Designing a minibinder against ribosome-binding factor A

The target is ribosome-binding factor A from Gammaproteobacteria, a protein that helps the small ribosomal subunit mature. The site is a C-terminal helix with a hydrophobic face bordered by charges, plus the neighbouring strands and loops.

Target sequence: MPKEFSRTERVGELIQRELSKLIQREIKDPRIGILTISEVRATKDLAYAKVYISMLAKDESEIVAAVKVLNNAAKFLRTQLAKTVKLRKVPELTFLFDKSVTEGPKLVGLIDKAIEQDKKFNEE

Starting binder: GDAALDAVFDAFQSGGMSPRDMVRLLKRRLRRIEGGDEEVSRRYREIFRRYFDENDLDFESYWNQ

Predicted complex (target, then binder):
Amino acid sequence: MPKEFSRTERVGELIQRELSKLIQREIKDPRIGILTISEVRATKDLAYAKVYISMLAKDESEIVAAVKVLNNAAKFLRTQLAKTVKLRKVPELTFLFDKSVTEGPKLVGLIDKAIEQDKKFNEE
Amino acid sequence: GDAALDAVFDAFQSGGMSPRDMVRLLKRRLRRIEGGDEEVSRRYREIFRRYFDENDLDFESYWNQ
């Protein structure tokens, strides 16, 4: 049997999908570019949720500025989210820069290469 | 070998990711490894654990958050 997702994981995925639509539709600040929500981590009691974001073709300072804009809109976004999701409690939102998305691809490439080199050595 | 792992650890240091960001990267990568290739997954966990150990960080504490 496949492993069941926890309730908090399912809630996080739901919020991720709906919040992506809401931000794109409702937030008109030009500092908000093409945004990716990479993860939503909700607490077990659903009081709080961390929303990790990155943006296409933006440097770190621009992403930090966008995060500030989103956090200033967090209460408004929570209110809009409550209209679209069927949750007994909608968590308070905090937006965070996902540095693992901007730095991760290079690192994953280096690790994959190291693992691949060990495989080829062992096969000889 | 060691040279490839040194490059990985140099990238960890220079990349500016917190230990929490590193664990999030690892968890995300493990979910994307198709078929749950246990050898590749084990090697990923071993590399991150070695880095954490070398920096006096408790990998299990961050993993279980």

Every structure and effect on binding described here is computed, not measured. Each step applies its swaps to the parent sequence, meaning the best design so far. Swapped residues are always the binder's, and the partners they touch are the target's.

We begin with V8Y, F12H and Y44R. All three original residues rest on target I111, with V8 also on L110, F12 on L107, and Y44 on I115 while hydrogen-bonding to D112. The modelled interface deteriorates, and no reliable pose emerges. Added polarity probably suits this greasy stripe poorly.

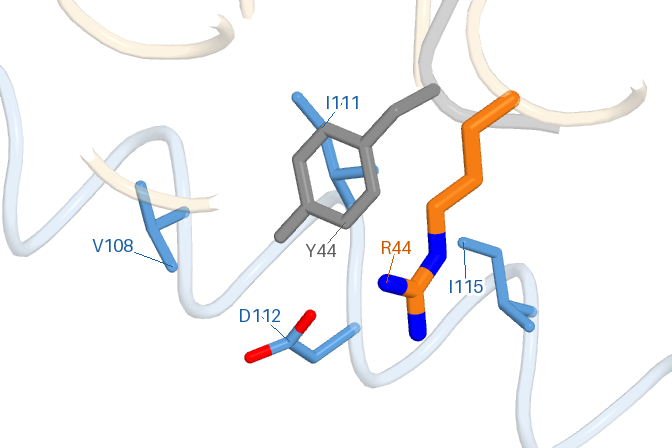
Y44R overlaid on the parent pose near target V108, I111, D112 and I115, with the old side chain gray, the new one orange and target residues blue. The close-ups each come from a single predicted structure, whose polar contacts are dashed; some don't hold up in repeat predictions, and the text doesn't count them.

Next come D21E, R28K and R43Y. Binder D21 grazes K99 and S100, R28 hydrogen-bonds to S100, and R43 lies against I115 and pairs with D118. By the model, this variant is far less likely to bind. Its placement is uncertain, though losing the arginines' polar contacts could be the cost.

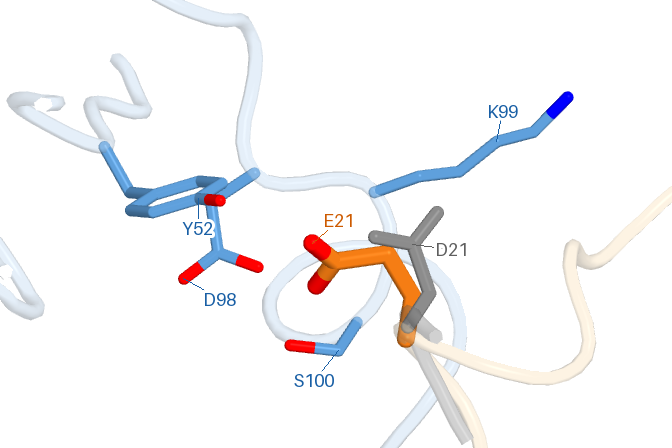
D21E overlaid on the parent pose, beside target Y52, D98, K99 and S100.

Another step combines G1N, R20L and R24Q. G1 brushes D118, R20 sits near the like-charged target R41, and R24 leans on Y52 while forming salt bridges with E39 and D98. The modelled interface deteriorates sharply, leaving no dependable pose. Any relief of repulsion may be outweighed by losing those bridges.

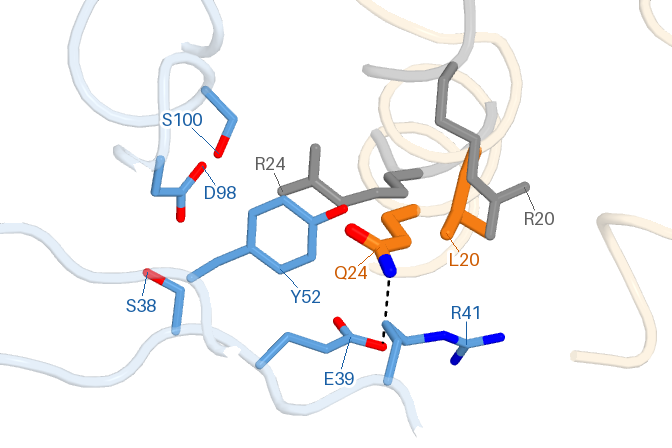
R24Q and R20L among target S38, E39, R41, Y52, D98 and S100.

R28Q, R29W and V40A change residues that respectively bond to S100, cover V108 while pairing with D112, and touch I115. Binding becomes much less likely, by the model, which cannot settle on a pose. Tryptophan cannot keep the salt bridge and alanine offers less packing surface, so either may contribute.

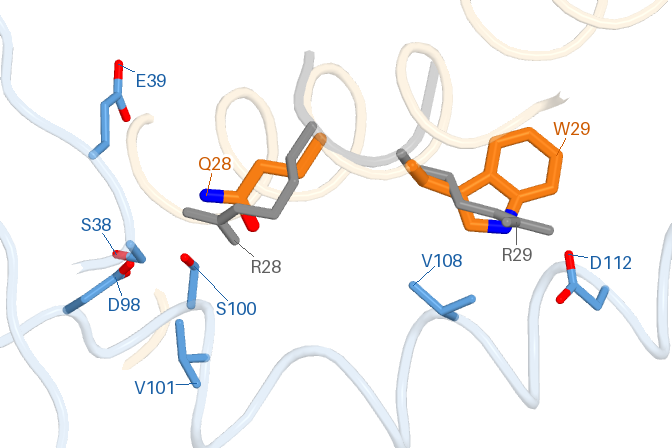
R29W and R28Q overlaid on the parent pose, with target D98, S100, V108 and D112.

With G15I, R24L and D37N, the arginine bridging E39 and D98 changes again, alongside G15, which skims K99 and E103, and D37, which skims K119. The modelled interface deteriorates. There is no trustworthy pose, but both R24 variants suggest that the starting arrangement relies on that positive charge.

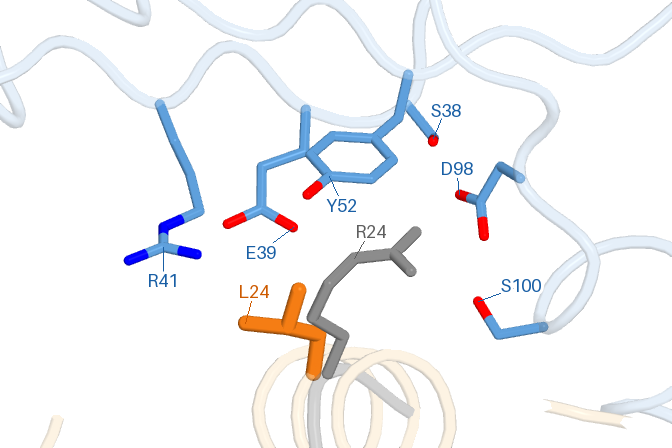
R24L overlaid on the parent pose, near target E39, Y52 and D98.

Still working from the starting binder, we try S18P, D21A and L25I. S18 has no stable partner, D21 grazes K99 and S100, and L25 covers G104 and L107. The modelled interface improves, and this becomes the parent sequence. The pose shifts: P18 settles against E39, Y52 and D98, A21 just reaches S100, and I25 keeps G104. Binder R20 leaves target R41 and gains a backbone hydrogen bond with E39. Proline plausibly stiffens the loop and supplies a packing surface, though the swaps cannot be credited separately.

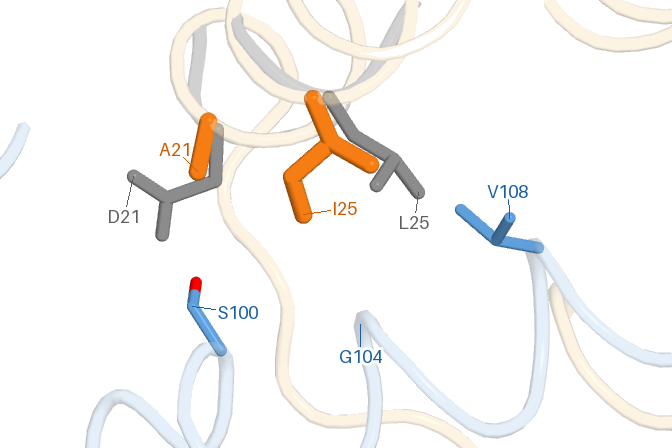
L25I and D21A with target S100, G104 and V108, the old binder overlaid on the new pose.

F12L, G16E and M22Q follow. F12 rests on L107, G16 makes a backbone-to-backbone hydrogen bond with K99, and M22 has no lasting contact. The result is far more likely to bind, by the model, and all three swaps are kept. E16 retains the backbone bond and adds packing and a salt bridge with K99. L12 stays on L107, which Q22 now brushes and binder I25 also contacts. Charge pairing and a better fit around L107 may both help.

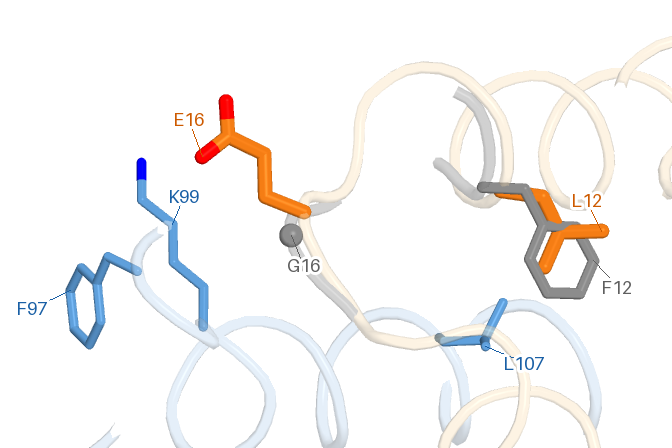
G16E and F12L with target F97, K99 and L107.

A4Y and Y44K both concern target A114. A4 sits against it, while Y44 by now packs and hydrogen-bonds along A114, I115 and D118. The modelled interface deteriorates badly, with no credible pose. Tyrosine may crowd position 4, and lysine lacks the broad ring that covered the helix.

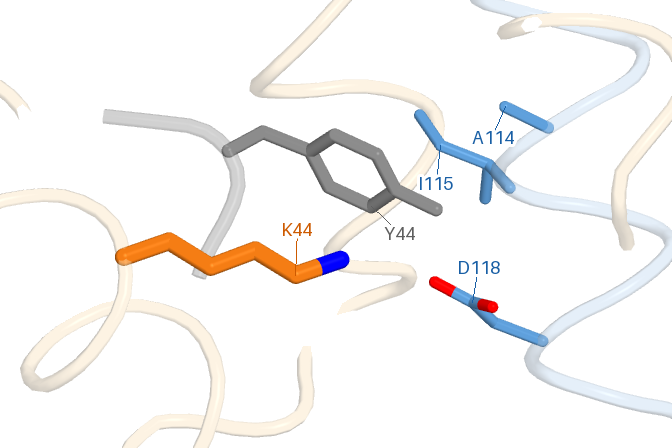
Y44K overlaid on the parent pose, against target A114, I115 and D118.

The next swaps are A7I, R29K and Y62I. A7 grazes L110, R29 spans V108 and I111 and pairs with D112, and Y62 touches and hydrogen-bonds to E39. By the model, binding is less likely. I7 packs against L110 and K29 keeps the salt bridge, but I62 moves to R41, and binder D56 loses its bridge to target K44. The lost polar links may outweigh the new contacts, which include a bridge from binder R20 to target E9.

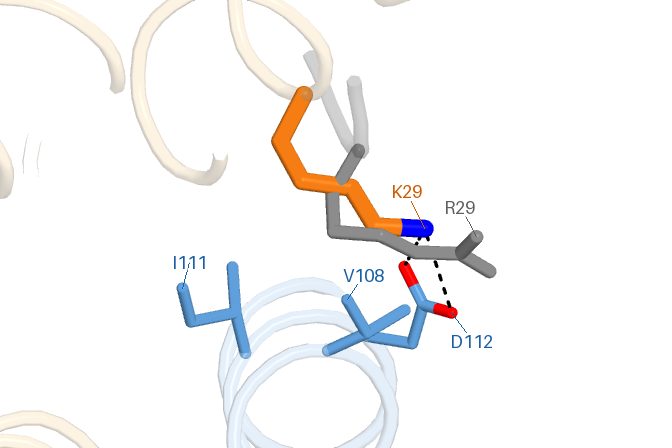
R29K beside target V108, I111 and D112.

I33L and Y44W alter two residues lying on I115, the tyrosine also engaging A114 and D118. Here the modelled interface improves, giving a new parent sequence. W44 covers A114 and I115 and still hydrogen-bonds to D118, while L33 only skims I115 and K119. The indole's combination of a wide face and a hydrogen-bond donor is an appealing explanation, although L33 may contribute.

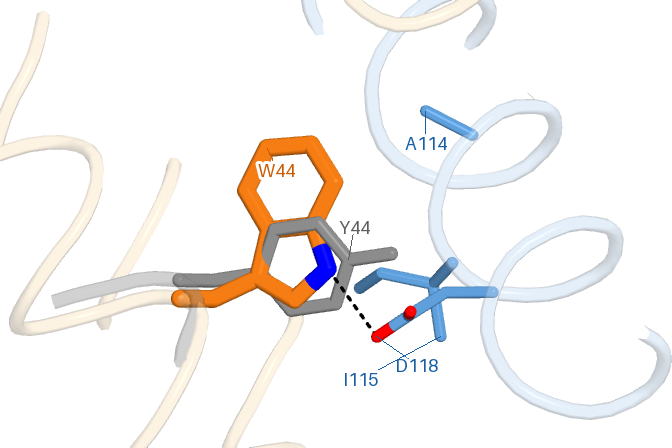
Y44W against target A114, I115 and D118.

Then come A4F, A11D and L12D. A4 contacts A114, A11 lightly touches L107 and L110, and L12 rests on L107. The model finds this design much less likely to bind and cannot place it reliably. Carboxylates beside leucines are probably costly, and a ring at position 4 may again be too big.

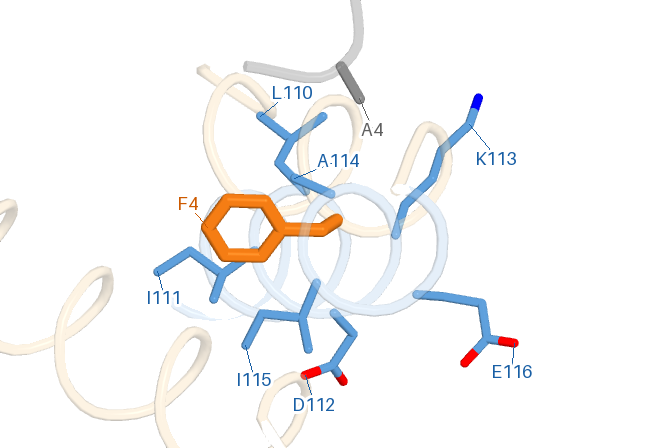
A4F overlaid on the parent pose, along target L110 through E116.

In A21N and R32Q, the alanine only just reaches S100 and the arginine has no regular partner. The modelled interface holds about level, so the parent sequence stays. N21 packs against S100 and hydrogen-bonds to it, while Q32 remains unengaged. The new bond may simply repay the cost of displacing water.

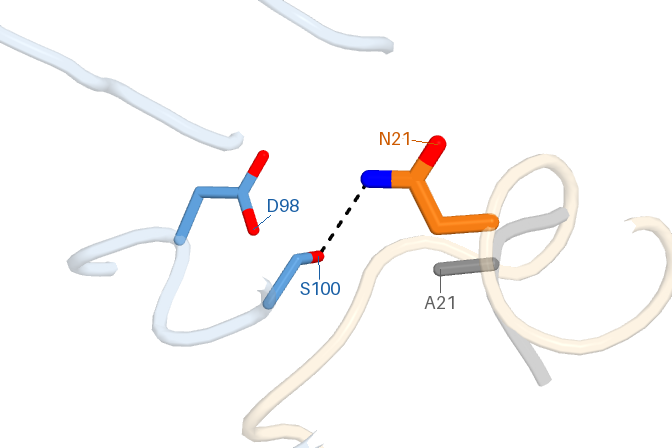
A21N near target D98 and S100.

L12F, R32K and D37T replace the leucine on L107, the unengaged arginine, and an aspartate that now forms a salt bridge with K119. The modelled interface deteriorates steeply, and the pose is unresolved. Threonine cannot supply that charge, and phenylalanine may fit the shifted arrangement less well than leucine.

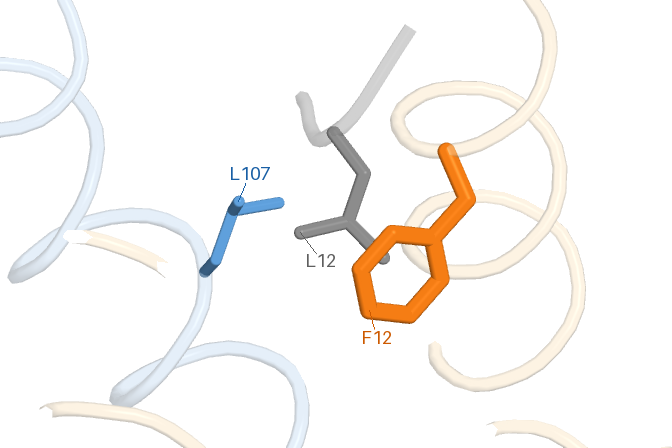
L12F beside target L107.

R32A, L33Q and F48L involve little direct contact: R32 has no steady partner, L33 skims I115 and K119, and F48 grazes I111. The variant is far less likely to bind, by the model. Q33 packs against I115 and bonds to K119, A32 and L48 have no stable contacts, and binder W44 loses its hydrogen bond to D118. That loss, or disturbed packing within the binder, may matter, but the contacts hardly explain so large a drop.

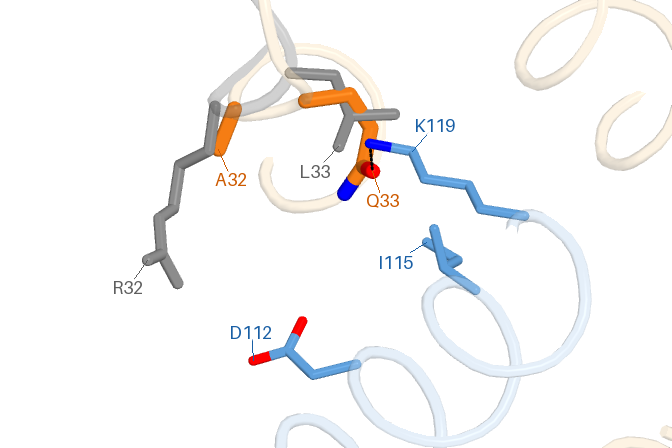
L33Q and R32A with target D112, I115 and K119.

V40F and W44Y change the valine against K119 and the tryptophan engaging A114, I115 and D118. The modelled interface deteriorates greatly, without a convincing pose. Since tyrosine served in earlier parent sequences, the bulk of F40 is the stronger suspect, though it is not tested alone.

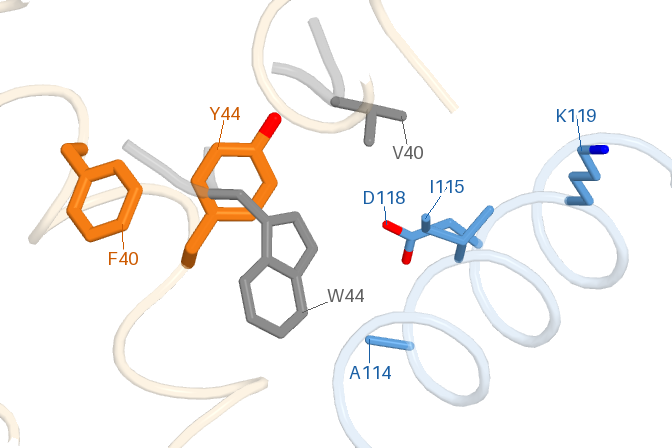
W44Y and V40F with target A114, I115, D118 and K119.

In L26Q, D37T and L57R, the old residues respectively brush I111, pair with K119 and lean on R41. By the model, binding is much less likely, and no pose is secure. Arginine at 57 would face a like charge, threonine again removes a bridging acid, and glutamine may unsettle the binder's core.

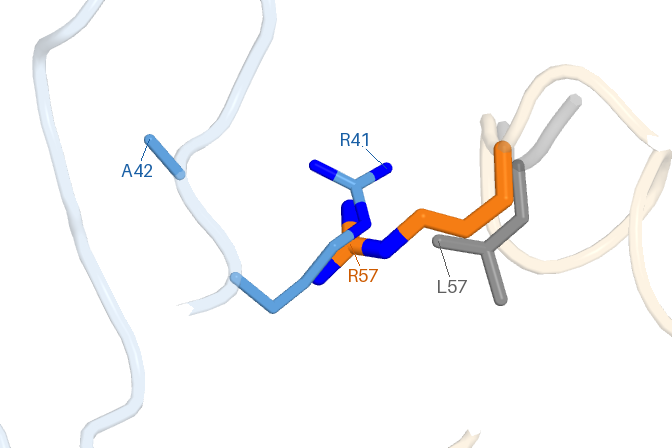
L57R overlaid on the parent pose, near target R41 and A42.

The best design overall carries F12L, G16E, S18P, D21A, M22Q, L25I, I33L and Y44W. Its interface is confidently predicted, and by the model it is far more likely to bind than the starting binder.

Final sequence: GDAALDAVFDALQSGEMPPRAQVRILKRRLRRLEGGDEEVSRRWREIFRRYFDENDLDFESYWNQ

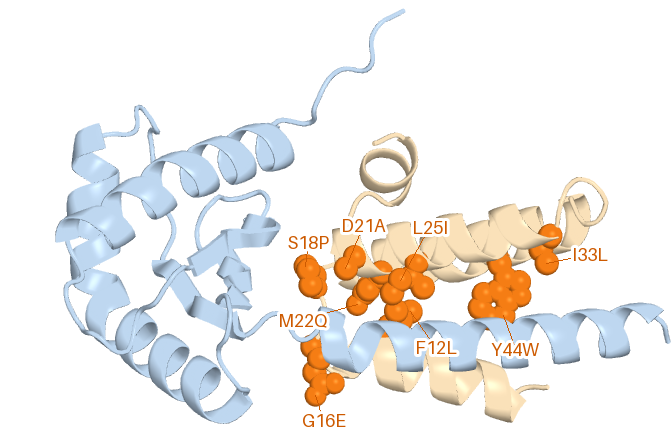
The final complex, with the target pale blue, the binder pale orange and side chains that differ from the start as orange spheres.

The predictions favor a binder that covers the target helix from L107 to I115 with well-fitted nonpolar side chains: a small A4, aliphatic V8, L12, M17 and I25, and W44, whose ring also donates a hydrogen bond to target D118. Around that stripe they favor complementary charges, with binder E16, R29, D37, R43 and D56 meeting target K99, D112, K119, D118 and K44 respectively. On the strands, binder P18 packs against Y52, L57 rests on R41, and R20 and Y62 hydrogen-bond to E39.

Because the swaps come in groups, lessons about single positions remain inferences. Still, the predictions argue against bulky rings at binder positions 4 and 40, charges aimed at the hydrophobic stripe, a positive residue at 57, and giving up established salt bridges or hydrogen bonds merely to add contacts elsewhere.